User: The target is a PaaI family thioesterase from Pseudomonadota: MSLLSKDAQIFLATGFKSAPVAKTMGLILTYDDEGNAQIAWKREPGYDHGMGDTHGGIFCTMLDSAGWFTVAAQCKKMVVTSDLHVRMLQPAKQQDLVATARMVRSGGKLAVASMELHSADGQLVATGTASFAILGDLPI

The starting nanobody, numbered sequentially along its chain, is: QLQLVESGGGLVQAGGSMRLSCAASGSADLPFAGWHRQAPGKQRELVAAILDDDTSYDDSVKGRFTISRDNTKNTVYLQMNSLKVEDTAVYYCARARGFFSLEIYWGQGTQVTVSS

A model of the two together, with the target as the first chain:
């Protein structure tokens, strides 16, 4: 069971709603009972590459966001992504997507998360790992 | 020197309403605000937050409390409706210059007491 404070989730959800990338893409952040972020995206053809399916950059944005908001909430820290490694396993097939994440490790200066991207039919579309540099406490 | 001035607290019967205000001195742009509360013997909790026009609420107050902002007065409000005895707490306003700000300004706290 997560011991995550609701305060961090409320603060971070407010910030995500206001983020320009979230507004422009239509990304929706929620938290599960374990304090892991879920980033949902309704498919929009404007984000297609030239071959008519969702651009791989959308996968990266969703995975980074899921990892970032999981680490920030569970650690109660303001962070910045220092690296993101993504493996793109199969096309989205023009479907809605959901990114999820879990904490791998948190330390005093660095945290690591792993992430998965699933299409609406349940297929694993991509995986990722990311490291996050810890900048300081969240202002809560 | 930036100061936050909270007002609007006091005693109210269950089912009643109350509005808290949090005015910032000076001309500072403080687009983030949060209302925290701390009941006796409990940890402080964030119950409502606003960044620009986007809001989030704790489940215990969703639908009853509304956070809002008046930029012309540099003031943030918490409208509390359908108050319950368990809403009794000291309420603290918090303000910041942005989501990524590492500096947060706190009000002095105002007591809200809900009697049955």
């Amino acid at each position: 069971m997560s011991l995550l404070s609701k305060d961090a989730q409320i603060f971070l959800a407010t910030g995500f709603k206001s983020a320009p990338v979230a507004k422009t893409m239509g990304l929706i952040l929620t938290y599960d009972d374990e304090g892991n972020a879920q980033i949902a995206w309704k498919r929009e053809p404007g984000y297609d590459h030239g071959m008519g399916d969702t651009h791989g950059g959308i996968f990266c944005t969703m995975l980074d966001s899921a990892g970032w908001f999981t680490v920030a909430a569970q650690c109660k820290k303001m962070v910045v992504t220092s690296d993101l490694h993504v493996r793109m396993l199969q096309p989205a097939k023009q479907q809605d997507l959901v990114a999820t994440a879990r904490m791998v490790r948190s330390g005093g200066k660095l945290a690591v998360a792993s992430m998965e991207l699933h299409s609406a039919d349940g297929q694993l579309v991509a995986t990722g790992t990311a490291s996050f540099a810890i900048l300081g406490d969240l202002p809560i | 020197q930036l100061q936050l001035v909270e007002s609007g607290g006091g005693l109210v019967q269950a089912g009643g309403s109350m509005r808290l205000s949090c005015a910032a001195s000076g001309s500072a742009d403080l687009p983030f605000a949060g209302w925290h509360r701390q009941a006796p013997g409990k940890q402080r909790e964030l119950v409502a937050a606003i960044l620009d026009d986007d809001t989030s609420y704790d489940d215990s107050v969703k639908g009853r409390f509304t956070i809002s902002r008046d930029n012309t007065k540099n003031t943030v409000y918490l409208q509390m409706n359908s108050l319950k005895v368990e809403d009794t707490a000291v309420y603290y306003c918090a303000r910041a210059r942005g989501f990524f700000s590492l500096e947060i300004y706190w009000g002095q706290g105002t007591q809200v007491t809900v009697s049955s």

Advisor: All structures and outcomes here are computed rather than measured, with each effect judged by comparing predicted interfaces.

User: What's the predicted effect of the nanobody replacement S101M on binding?

Advisor: Strongly negative. S101, in CDR3, only grazes target P139, yet with methionine there the nanobody cannot be placed with confidence. So slight a contact does not explain the drop, though the loop may lack room for a longer side chain.

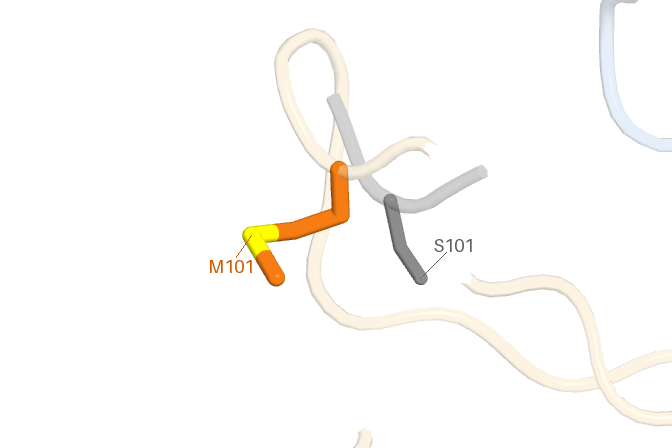
S101M, with the old side chain gray and the new one orange; target residues, blue in close-ups, are too distant to appear here. These views use one predicted model apiece and draw its polar contacts as dashes; the text counts only contacts that most of the models share.

User: Is the S56V design predicted to bind more strongly?

Advisor: No, it is predicted to bind more weakly than the start, which remains the incumbent. S56, in CDR2, rests against target T14 and hydrogen-bonds to its side chain, its backbone and target K17. The valine design has no reliable docking arrangement, plausibly because valine lacks the hydroxyl for those bonds.

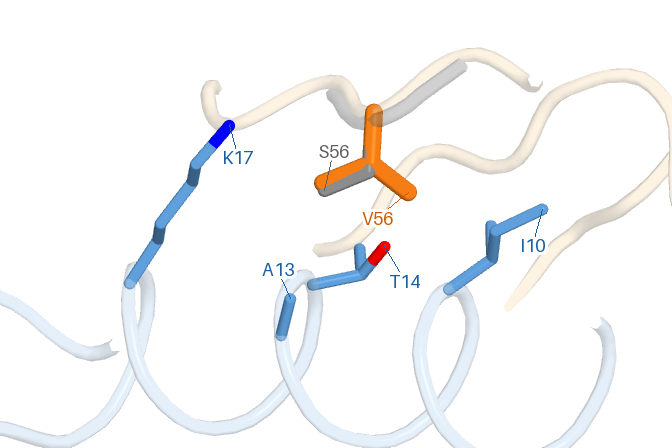
S56V laid onto the earlier design's pose, beside target I10, A13, T14 and K17.

User: Is F99P likely to harm binding?

Advisor: Yes, it is predicted to be very harmful. F99, in CDR3, nestles against target F11, L12 and G15, whereas the proline design's placement is uncertain. Proline removes the aromatic ring and restricts the backbone, and either change could spoil the fit to this nonpolar patch.

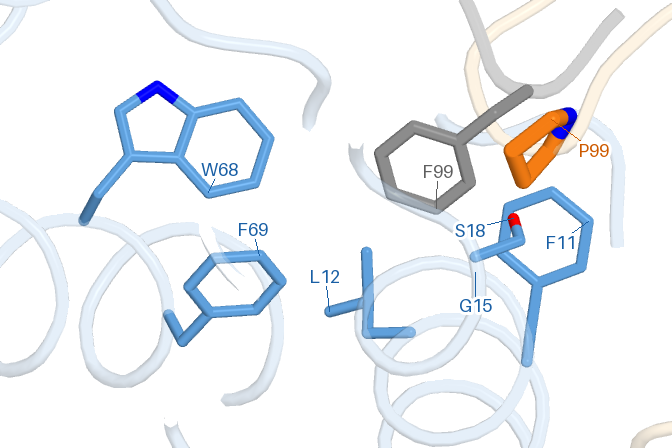
F99P with target F11, L12, G15, S18, W68 and F69.

User: Rate L51Q: helps, hurts, or neutral?

Advisor: It hurts predicted binding. L51, in CDR2, leans on target S18, and with glutamine no dependable complex emerges. A flexible, polar side chain may fill this spot less well than leucine.

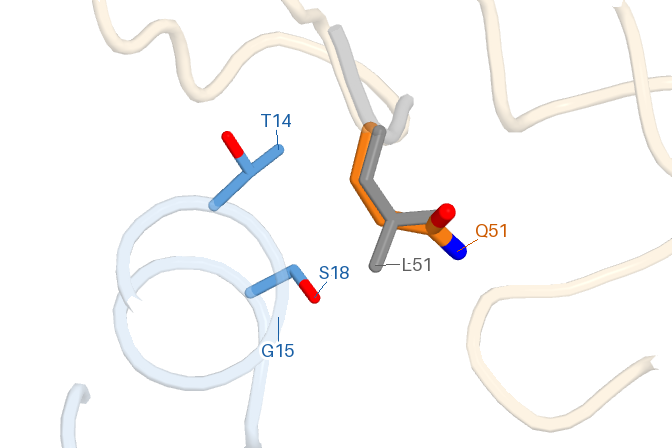
L51Q near target T14, G15 and S18.

User: What effect is S56R expected to have?

Advisor: A strongly negative one, so the start is still the incumbent. Serine's hydrogen bonds to target T14 and K17 give way to an arrangement too uncertain to read. Since valine also loses, the position seems to want a small hydroxyl group. Arginine may fare especially badly because it adds bulk and positive charge near target K17.

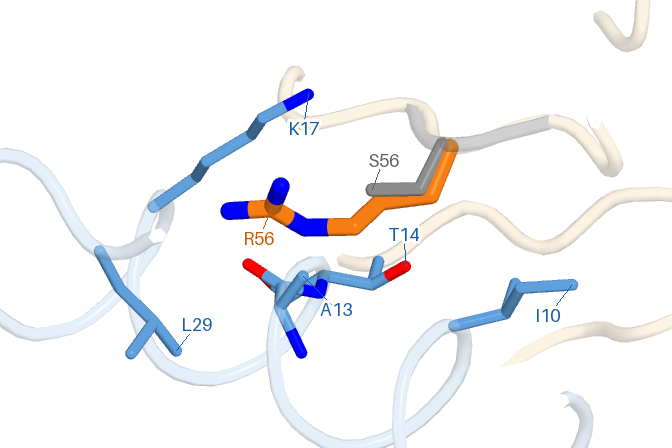
S56R laid onto the earlier design's pose, with target I10, A13, T14, K17 and L29.

User: Does L102P bind more strongly in the predictions?

Advisor: Yes, its modelled binding is stronger, and it becomes the incumbent. Neither leucine nor proline at this CDR3 position touches the target consistently, so contacts do not explain the gain. Proline might steady the loop in a shape that presents its neighbours well.

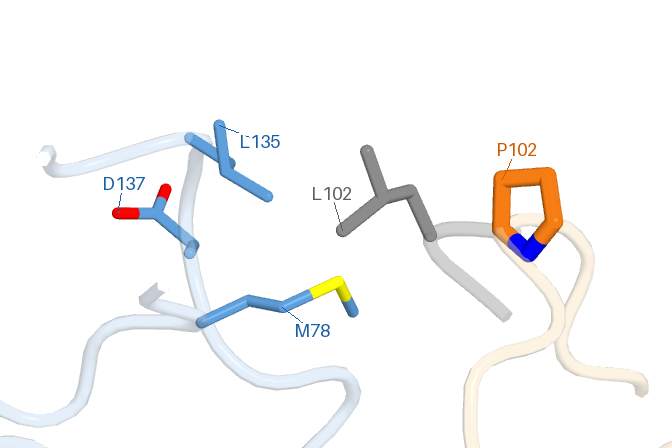
L102P with target M78, L135 and D137.

User: With L102P in place, is T55S likely to be harmful?

Advisor: No, it is predicted to be beneficial, making L102P+T55S the incumbent. Both residues at this CDR2 position hydrogen-bond through their backbone to target K17, which leaves the cause open. Dropping threonine's methyl branch may let the loop settle more comfortably.

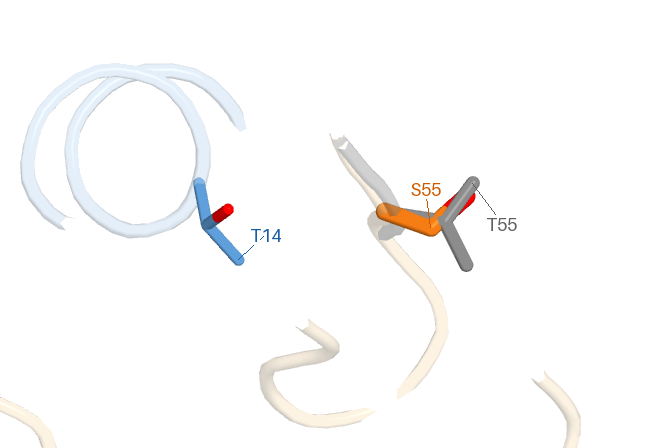
T55S near target T14.

User: Does F99V help, hurt, or make no difference?

Advisor: It hurts computed binding badly relative to the incumbent. Phenylalanine covers the target helix around F11 and G15, while the valine design finds no convincing position. Valine is hydrophobic and lacks proline's backbone ring, so the two results together suggest that this patch needs a large, perhaps specifically aromatic, side chain.

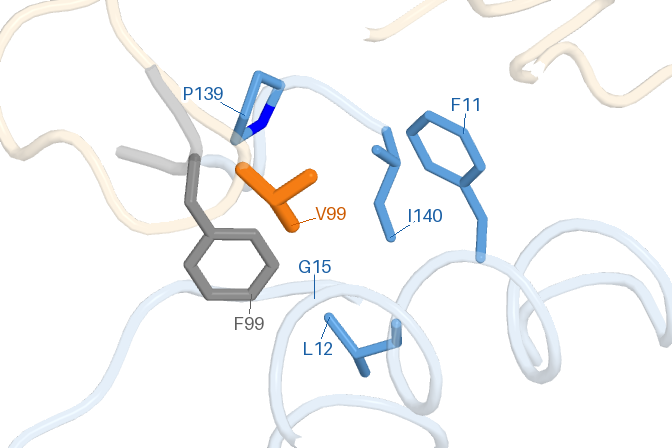
F99V with target F11, L12, G15, P139 and I140.

User: In brief, what does S55R do to predicted binding?

Advisor: The effect is large and negative. Arginine keeps serine's backbone hydrogen bond to target K17, so that contact cannot account for it. With serine ahead of threonine and arginine far behind serine, small size seems to matter here, and the positive charge may also be unwelcome.

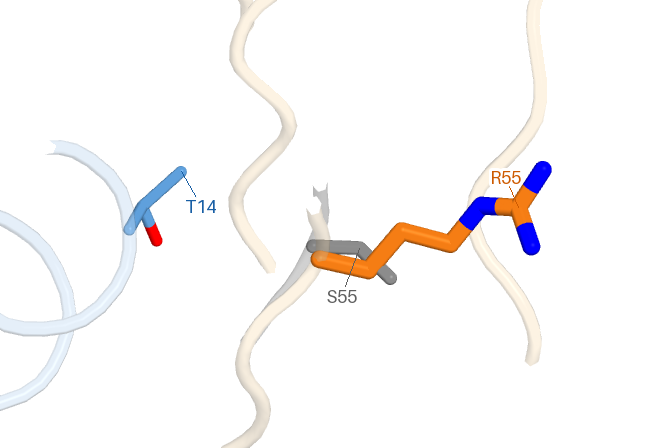
S55R beside target T14.

User: Is A49M predicted to tighten binding?

Advisor: No, it is predicted to bind much more weakly than the incumbent. A49, in CDR2, sits against target T14. Methionine touches both T14 and target F11, but nanobody S56 loses its hydrogen bond to the T14 backbone. The extra bulk probably wedges CDR2 out of its close fit, costing more than the new contact provides.

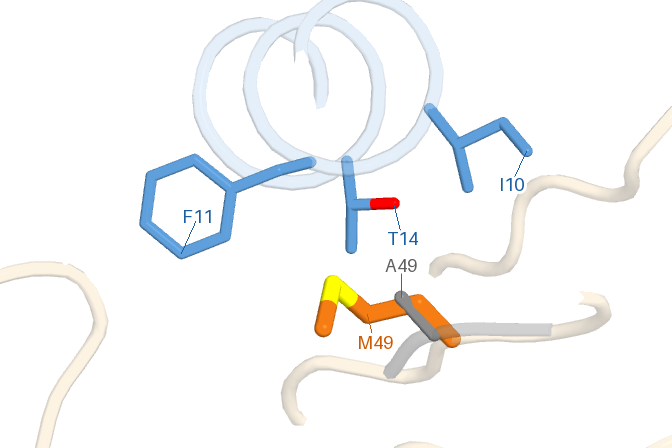
A49M with target I10, F11 and T14.

User: Is D58K expected to harm binding?

Advisor: Yes, harm is expected. Nanobody D58 lies against target I10, while lysine makes no lasting contact with the target. The lost packing may contribute, as may reversing the charge beside a stretch of target that carries lysines of its own.

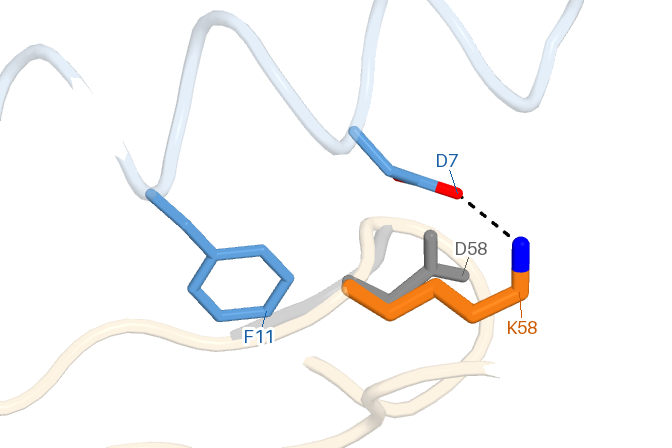
D58K, with the old binder laid onto the new pose, near target D7 and F11.

User: How does I104R rate: helpful, harmful, or neutral?

Advisor: It helps predicted binding, and L102P+T55S+I104R becomes the incumbent. I104, in CDR3, presses on target P139. Arginine preserves that contact and adds a hydrogen bond to the P139 backbone, although nanobody F99 stops touching target L12. Arginine's long stem can pack while its tip donates to a carbonyl, which plausibly outweighs that loss.

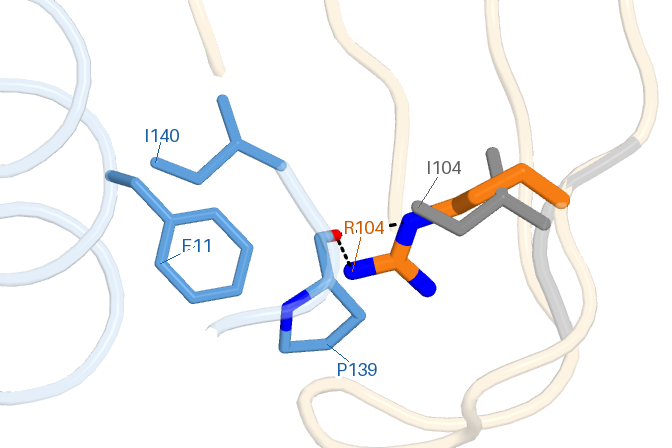
I104R with target F11, P139 and I140.

User: What's the computed effect of L51W?

Advisor: Negative. In the incumbent, L51 both rests on target S18 and hydrogen-bonds to it through the nanobody backbone. Tryptophan keeps the bond but loses the packing. Elsewhere, nanobody F99 gains contact with target T14, and nanobody F100 with target F11, without making up the difference. As glutamine also loses, leucine's moderate size and nonpolar shape seem to suit this site.

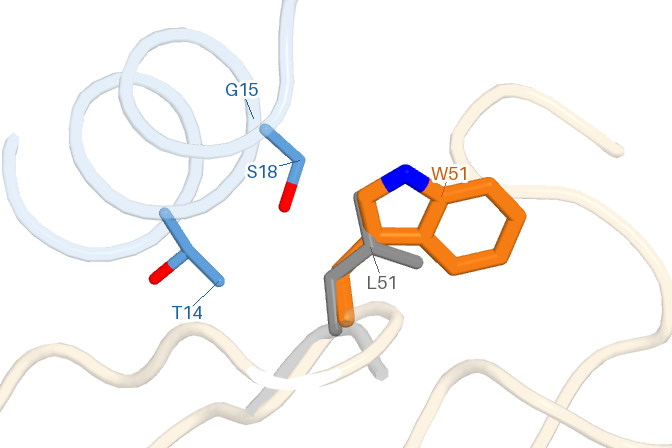
L51W near target T14, G15 and S18.

User: Is the A96K design predicted to bind more strongly?

Advisor: No, its predicted binding is comparable, and the incumbent stands. A96, in CDR3, has no persistent target contact, while lysine hydrogen-bonds to the backbone of target P139. Nanobody R104, however, shifts its hydrogen bond and packing from P139 to target I140. This looks like a reshuffling of partners with little net benefit.

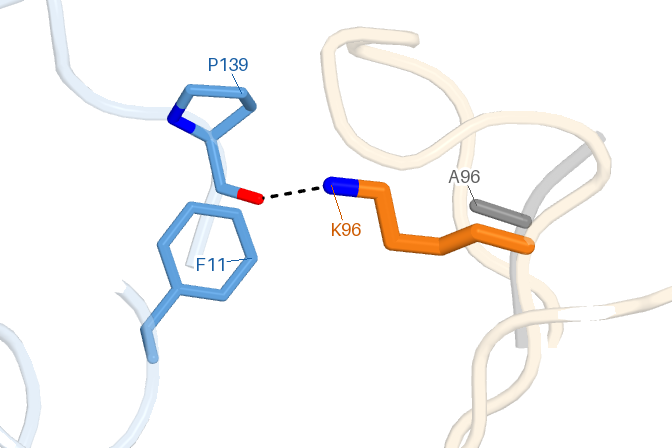
A96K with target F11 and P139.

User: Is R104K likely to be harmful to binding?

Advisor: No, it is predicted to be neutral, so R104 stays. Arginine packs against target P139 and bonds to its backbone, whereas lysine bonds to the backbones of target P139 and I140 and rests on I140. Either long, positive hydrogen-bond donor appears to suit this end of the target chain.

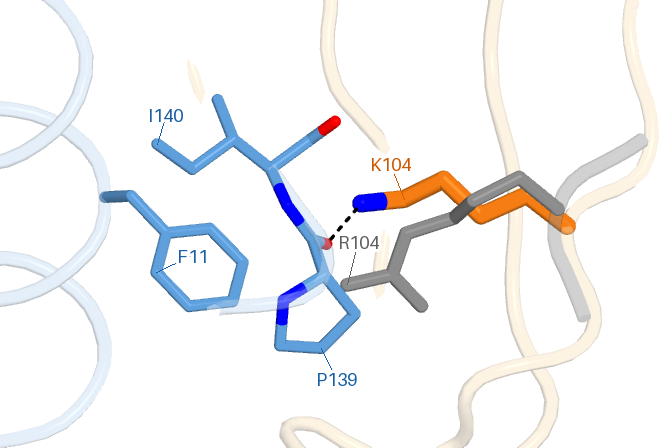
R104K beside target F11, P139 and I140.

User: Rate F100Y: helps, hurts, or neutral?

Advisor: Neutral in the predictions, leaving the incumbent unchanged. Both rings at this CDR3 position lie against target M78. Tyrosine's hydroxyl gains no target partner, so the shared aromatic ring presumably does the work.

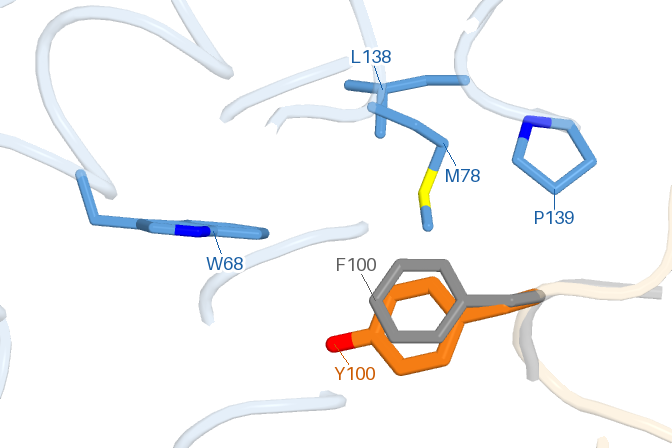
F100Y with target W68, M78, L138 and P139.

User: Which design ranks best overall?

Advisor: L102P+T55S+I104R, which has a confidently modelled interface and is predicted to bind far better than the start. Its sequence is: QLQLVESGGGLVQAGGSMRLSCAASGSADLPFAGWHRQAPGKQRELVAAILDDDSSYDDSVKGRFTISRDNTKNTVYLQMNSLKVEDTAVYYCARARGFFSPERYWGQGTQVTVSS

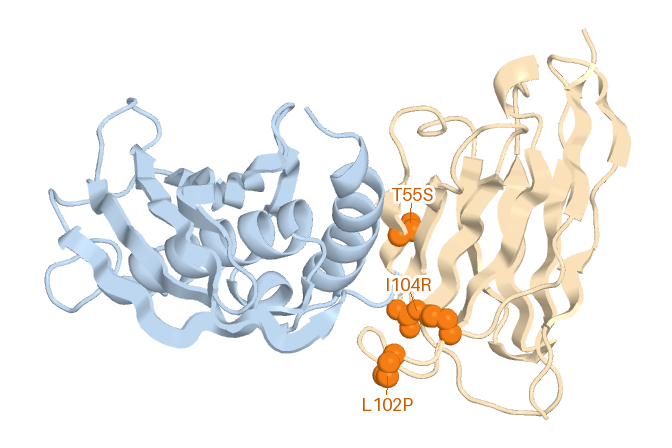
The whole final complex, with the target pale blue, the nanobody pale orange and the side chains of L102P+T55S+I104R as orange spheres.

User: What does this target want from a binder?

Advisor: The predictions favor a close fit along the target's helical stretch from K6 to K23. Its nonpolar part takes hydrophobic side chains: nanobody F99 covers target F11 and G15, with nanobody F32 and L46 also meeting F11. Acidic residues complement its lysines, as the best design has salt bridges from nanobody E45 and D58 to target K6, and from nanobody D54 to target K23. The roles of nanobody F32, E45, L46 and D54 rest on modelled contacts alone.

In CDR2, the favored residues are compact: alanine at 49 against target T14, serine at 55, and serine at 56 to hydrogen-bond with target T14 and K17. Leucine at 51 suits target S18. In CDR3, the predictions favor phenylalanine or tyrosine at 100 against target M78, proline at 102, perhaps for loop shape, and arginine or lysine at 104 to reach the target backbone around P139.

They argue against enlarging nanobody positions 49, 55, 56 or 101, putting glutamine or tryptophan at 51, reversing the charge at 58, and giving up the hydroxyl at 56 or the aromatic ring at 99.